Designing a nanobody against HPr

The starting design is a nanobody set against the N-terminal strand and neighbouring sheet of HPr, a phosphocarrier protein from Actinomycetota. All structures and binding changes here come from a computational model, and none is measured.

Target: MLEREVTLTNEVGLHARPAAVFSKAAGRFSADITIVKNDAEANAKSMLSVLKLDVRKGDRITVVASGEDEGRAIDELVTLIESL

Starting binder: QVQLVESGGGLVQTGGSLRLSCAASGRTDSIKAVGWFRQAPGKEREFVSSILWNGSKAFYANSVKGRFTISRDNAKNTVYLQMNSLKAEDTAVYYCAAITSTYWSSSKQEYYNYWGQGTQVTVSS

The two are predicted to dock like this:
């Protein structure tokens, strides 16, 4: 498994369209992918779960990927977050 | 710099329980994750469990799932490993370690920047 901390810098964080774009991209990987914010976590492949996590501008989150494509998943999803 | 001090090791019978503590000091604001590793005589050091420093997400080696629980006391900068249903195969020196990088694998010892001195756990029949 791989873990990476990333900070949201876009105005809406992982809400609205960014949440949909992110969860769809996560769904392309076979790895299990989790977003962790404080004591809460979300299945990155579930838009509803990502929205419930309430990730906003300035929040630090940890992306956790475990599976055959975990390296590619982490790299692509973190790049996506940083491009929002 | 981060300093880590383990405590709570000792001798225990098969089926017994033991609680290890890992007290962190120094630049604890830089810690991203804390892990437990163990090394039995003649074996390589292996991953046991890890926990995110700024959250409650925990990970376990398959050999300890359901028997061991890792937790963190935010107020004391301390991580605990509750070890239940101990087996002879759990006999080892247990090390706590900390990650301070922003990209890591908490199950792989090469990502850990700081290490404690270790505490001996011996499980006898």

Numbering is sequential along each chain, without an antibody scheme. The binder's CDR3 runs beside the target's first strand: T102 and W104 pair with the backbone of E5 and E3, S105 and S106 hydrogen-bond to M1 and E3, and Y103 reaches R4 and I74. In CDR2, L52, K57 and F59 cover the target's sheet, with K57 forming a salt bridge to E41. K32 in CDR1 forms another to E5.

Each design makes one binder mutation in the baseline, the best design so far.

Design 1. Q: Binder T102 in CDR3 pairs with the backbone of target E5. What is the expected outcome of T102K?

A: Binding is likely impaired relative to the baseline. The lysine only grazes target E3, R4 and E5, and the backbone bond disappears. Threonine favors extended strands, so it may hold this pairing better.

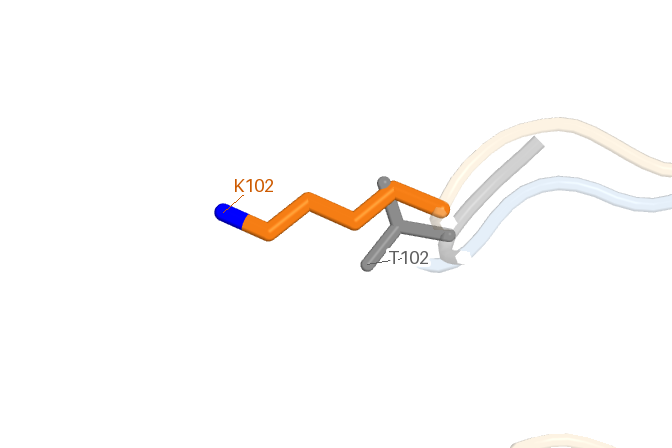
T102K, with no target residue close enough to draw; close-ups show the old side chain gray, the new one orange and target residues blue. Each close-up shows one of several predicted models, with close polar atoms joined by dashes; the text counts only contacts that most of the models share.

Design 2. Q: Binder W104 hydrogen-bonds to target E3 and lies against E3, R4, E5 and T62. How does W104F affect predicted binding strength?

A: Predicted strength increases, and F104 joins the baseline. It keeps only the backbone pairing and packing with E3. Fewer contacts do not explain a gain, though the smaller ring may fit more easily.

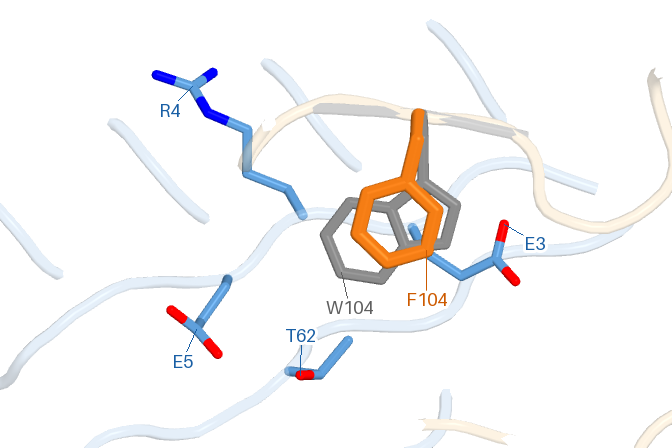
W104F beside target E3, R4, E5 and T62.

Design 3. Q: Binder G55 in CDR2 brushes the target's loop at N38 and D39. Is G55L tolerated without loss of predicted affinity?

A: No, predicted affinity falls. Leucine makes no firmer contact, and binder L52 loses its packing against target V36. A side chain here may disturb the CDR2 turn.

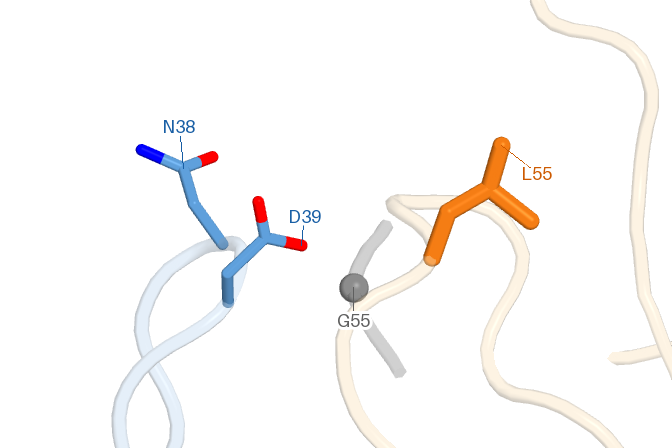
G55L beside target N38 and D39.

Design 4. Q: Binder Y103 rests on target R4 and the helix residue I74. Does Y103I weaken or strengthen the modelled association?

A: It weakens it in the model. Isoleucine keeps R4 but loses I74, probably because it is shorter, and gains nothing in return.

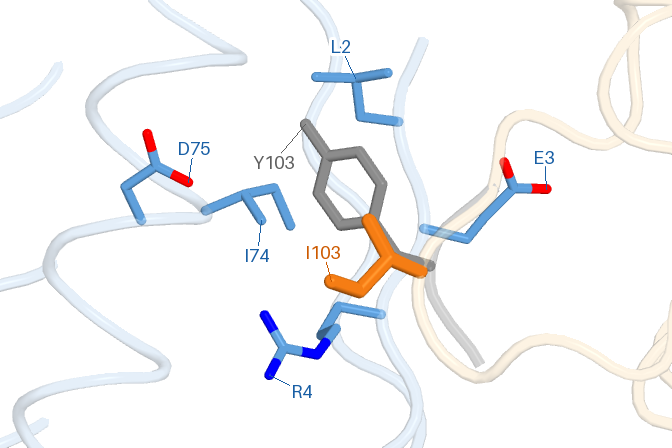
Y103I among target L2, R4, I74 and D75.

Design 5. Q: Binder G55 sits at the edge of target N38 and D39. What outcome is expected from G55R?

A: Binding is likely much impaired. Yet the arginine forms a salt bridge with target E5, packs against V36 and N38, and hydrogen-bonds to T62 and the R60 backbone, while binder S56 meets D39. These contacts do not explain the loss; giving up glycine's backbone freedom may outweigh them.

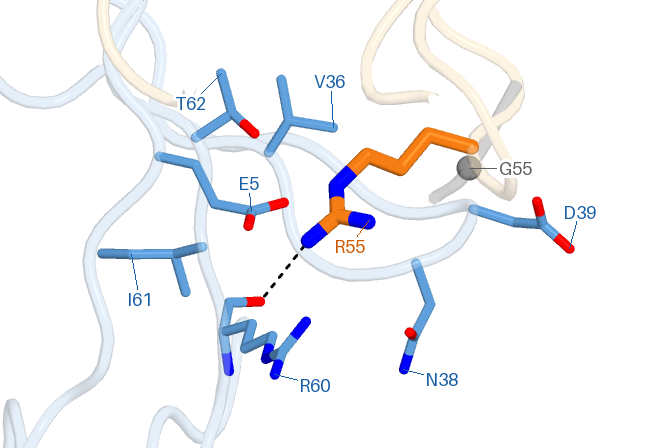
G55R with target E5, V36, N38, R60 and T62.

Design 6. Q: Binder F104 pairs with and lies against target E3. What does F104L do to predicted binding strength?

A: Predicted strength is about the same, and the baseline keeps F104. Leucine preserves both contacts, but the pose shifts. Binder K32 leaves target E5 and R60, F59 gains E3, and Y103 gains L2 and a hydrogen bond to D75. An aromatic ring seems dispensable here.

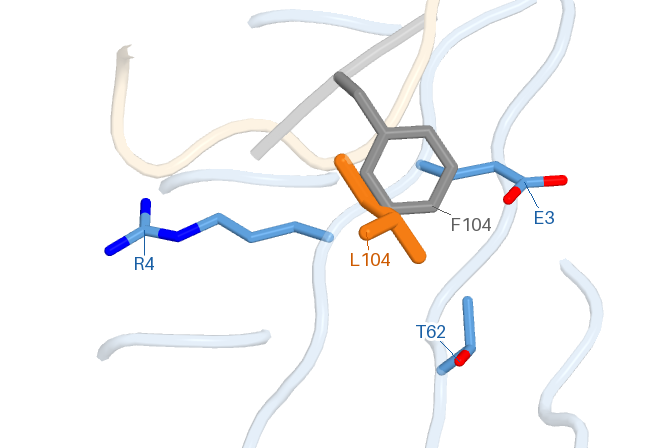
F104L beside target E3, R4 and T62.

Design 7. Q: Binder F59 in CDR2 spans target M1 and V64. Does predicted affinity hold up with F59I?

A: No, it drops. Isoleucine reaches only M1. Binder K57 trades packing on target E41 for V64, and S56 bonds to the D39 backbone. The broad ring probably covers this hydrophobic patch better.

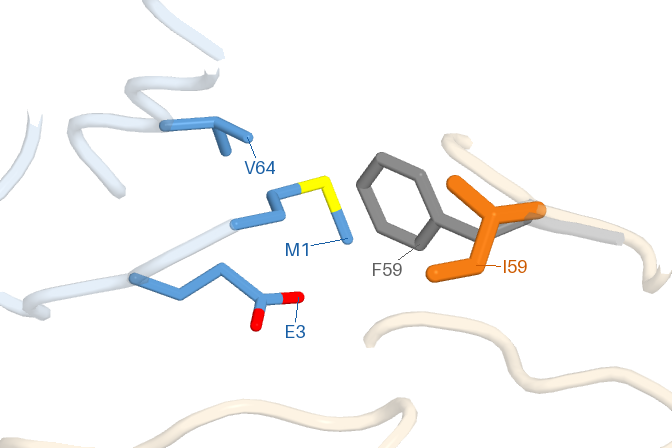
F59I near target M1, E3 and V64.

Design 8. Q: Binder Y103 contacts target R4 and I74. Is the modelled association weaker or stronger with Y103L?

A: It is stronger in the model, and L103 enters the baseline. Leucine gives up I74 but packs against both L2 and R4. It branches farther from the backbone than isoleucine, which may let it reach L2.

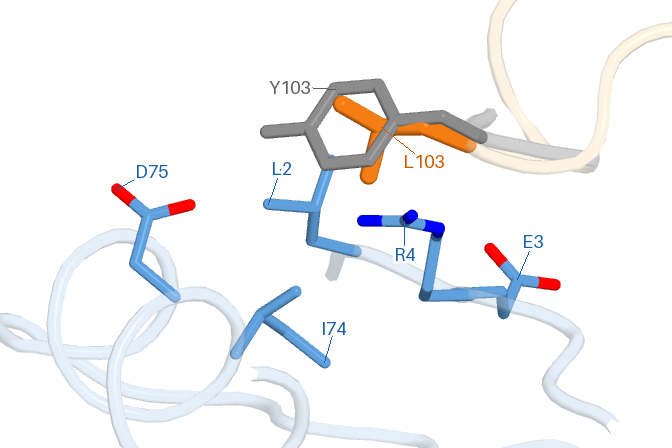
Y103L among target L2, R4, I74 and D75.

Design 9. Q: Binder S106 hydrogen-bonds to target E3 through both backbone and side chain. How is S106I expected to compare with the baseline?

A: Binding is likely far poorer. The backbone bond survives, but packing against E3 replaces the hydroxyl's bond, and binder F59 loses target V64. A bulky nonpolar group probably suits this carboxylate badly.

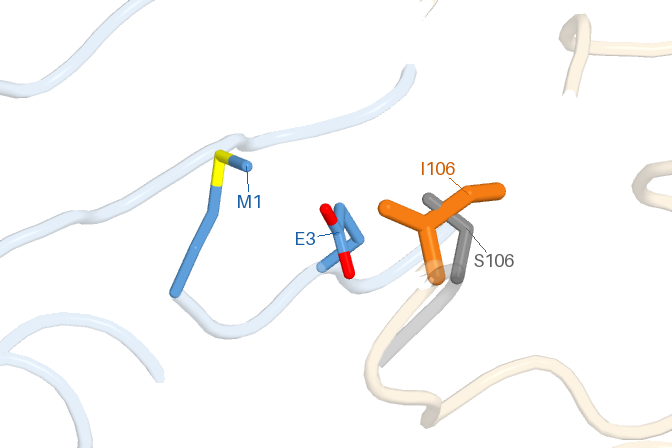
S106I beside target M1 and E3.

Design 10. Q: Binder L103 sits against target L2 and R4. What is the impact of L103M on predicted binding strength?

A: Predicted strength decreases. Methionine keeps only R4, as isoleucine does. Shape and contact with L2 seem to matter more than hydrophobicity alone.

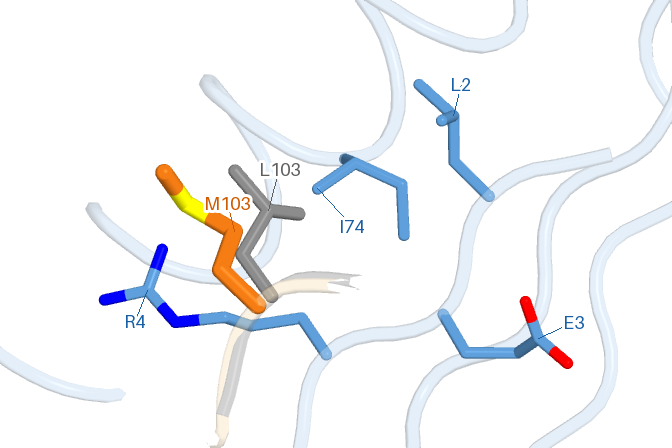
L103M among target L2, E3, R4 and I74.

Design 11. Q: Binder F59 covers target M1 and V64. Is F59D tolerated without loss of predicted affinity?

A: No, some predicted affinity is lost. Aspartate retains M1 but misses V64, and binder K57 stops packing against target E41. A short, charged side chain is probably a poor cover for a nonpolar patch.

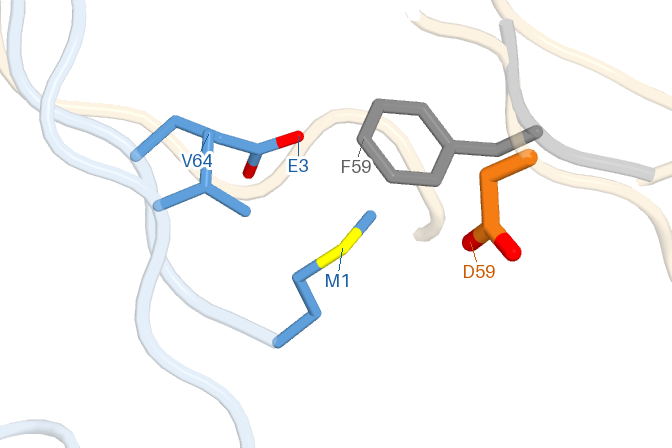
F59D near target M1, E3 and V64.

Design 12. Q: Binder N54 in CDR2 lightly touches target E5, N38 and R60. Does N54A weaken or strengthen the modelled association?

A: It weakens the modelled association. Alanine just brushes N38. Such faint contacts explain little, but asparagine may support the turn or suit these polar surroundings.

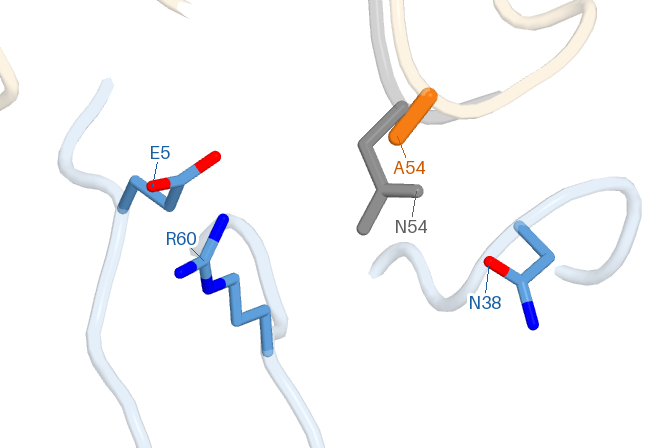
N54A near target E5, N38 and R60.

Design 13. Q: Binder G55 makes only glancing contact with target N38 and D39. What is the expected outcome of G55P?

A: Binding is likely severely impaired. The model finds no reliable placement for the binder, so new contacts cannot be read. Proline's rigid ring fits the idea that this turn needs glycine's freedom.

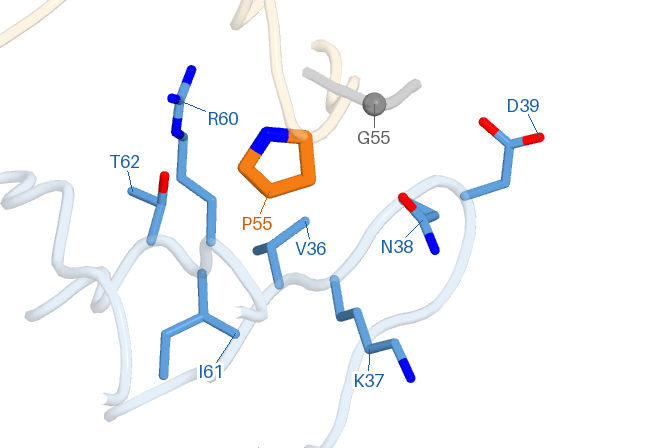
G55P with target V36, N38, D39, R60 and T62.

Design 14. Q: Binder N54 skims target E5, N38 and R60. How does N54S change predicted binding strength?

A: Predicted strength goes down. Serine grazes N38, D39 and T62 without gaining a firm contact. Polarity alone apparently cannot replace the asparagine.

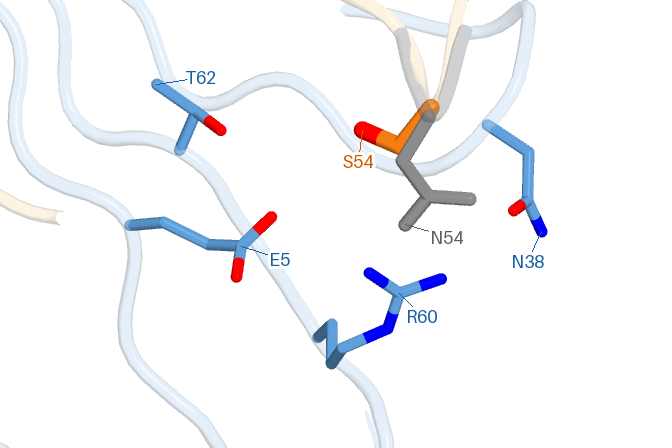
N54S near target E5, N38, R60 and T62.

Design 15. Q: The ring of binder F59 lies across target M1 and V64. Can F59M be made without losing predicted affinity?

A: No, predicted affinity declines. Methionine holds only M1. Binder K57 shifts its packing from target E41 to V64, and framework R72 gains a salt bridge with D39. All three replacements lose their own contact with V64, suggesting that the ring's reach matters.

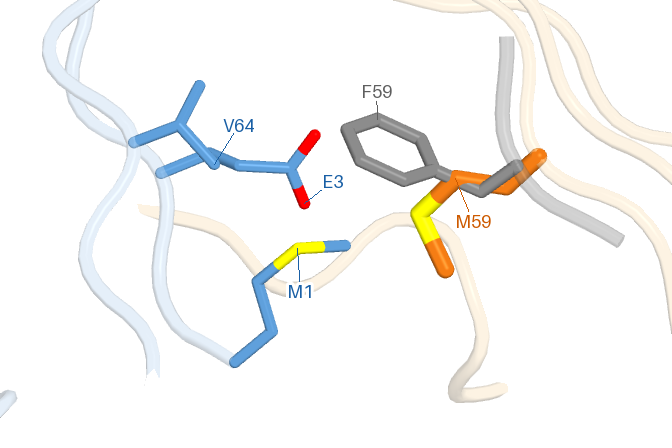
F59M near target M1, E3 and V64.

Design 16. Q: Binder S106 makes backbone and side-chain hydrogen bonds to target E3. Does S106E loosen or tighten the modelled association?

A: It loosens it greatly in the model. Glutamate keeps the backbone bond but presses a negative charge against E3, and binder F59 again loses target V64. Repulsion may contribute, but uncharged isoleucine also fares badly, pointing to added bulk or the missing hydroxyl.

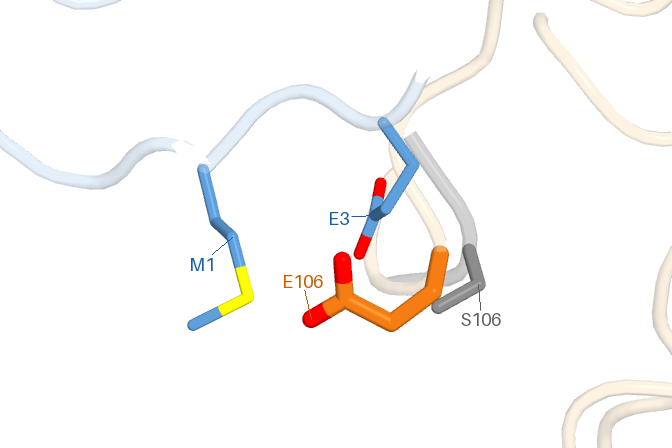
S106E beside target M1 and E3.

Design 17. Q: Binder S105 hydrogen-bonds to the backbone of target M1. What outcome is expected from S105R?

A: Binding is likely improved, and R105 joins the baseline. Arginine keeps the M1 bond, packs along L2 and forms a salt bridge with E70 on a target helix. Its long stem and charged tip appear to suit a hydrophobic residue with an acid beyond it.

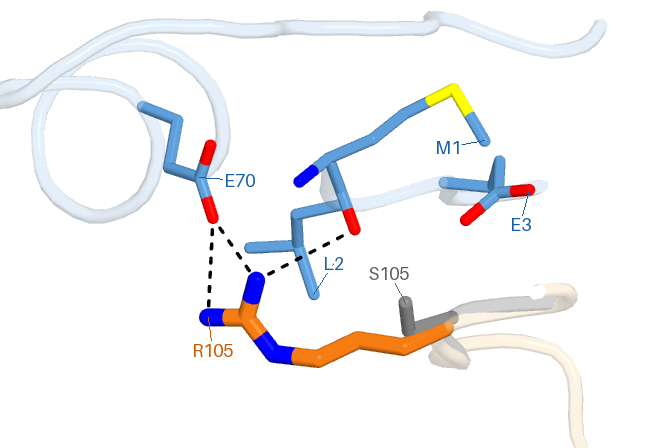
S105R with target M1, L2, E3 and E70.

Design 18. Q: Binder K32 forms a salt bridge with target E5 while lying near the like charge of R60. What does K32N do to predicted binding strength?

A: Predicted strength decreases. Asparagine still packs against E5 and gains a hydrogen bond to R60, but the salt bridge is gone. That attraction seems worth more than relief from the nearby positive charge.

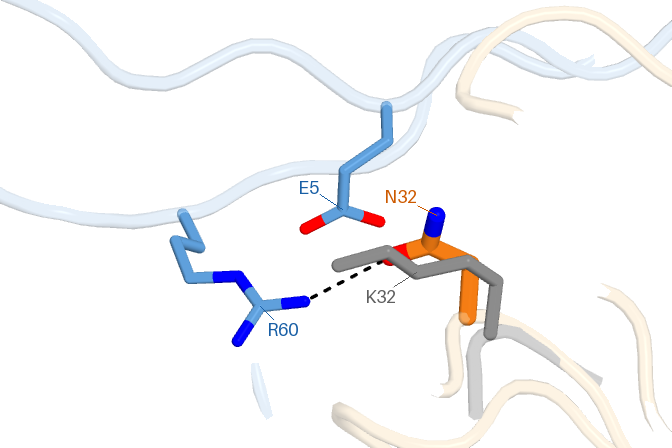
K32N beside target E5 and R60.

The best design overall is design 17, carrying Y103L+W104F+S105R. It is predicted to bind far better than the start, with a confidently modelled interface that includes a backbone hydrogen bond between binder S56 and target N38.

Final binder: QVQLVESGGGLVQTGGSLRLSCAASGRTDSIKAVGWFRQAPGKEREFVSSILWNGSKAFYANSVKGRFTISRDNAKNTVYLQMNSLKAEDTAVYYCAAITSTLFRSSKQEYYNYWGQGTQVTVSS

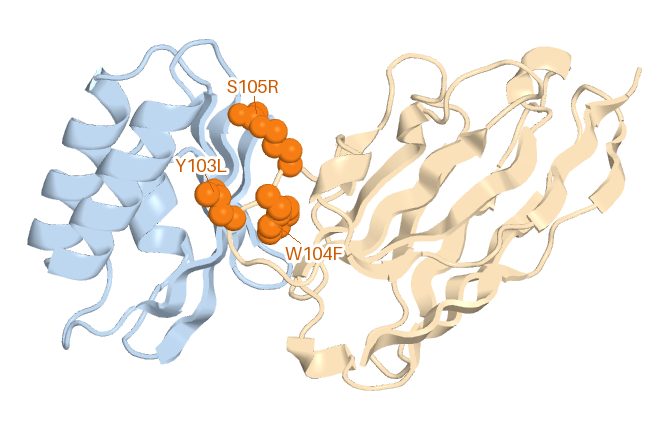
The final complex, with the target pale blue, the binder pale orange and side chains that differ from the start as orange spheres.

What this target wants from a binder

The predictions favor a CDR3 paired with the target's first strand at E3 and E5. Along it, they prefer threonine at binder position 102, leucine at 103 against target L2 and R4, and phenylalanine or leucine over tryptophan at 104. Arginine at 105 reaches target E70, and serine at 106 offers a small hydrogen-bond donor to E3.

Across the sheet, they favor binder F59 over target M1 and V64, K32 paired with E5, and N54 and G55 in the CDR2 turn. Binder L52 and K57 also contribute contacts, though neither is tested.

The largest predicted losses come from arginine or proline at 55 and isoleucine or glutamate at 106. The predictions also disfavor losing the ring at 59 or the charge at 32, even when new contacts appear in exchange.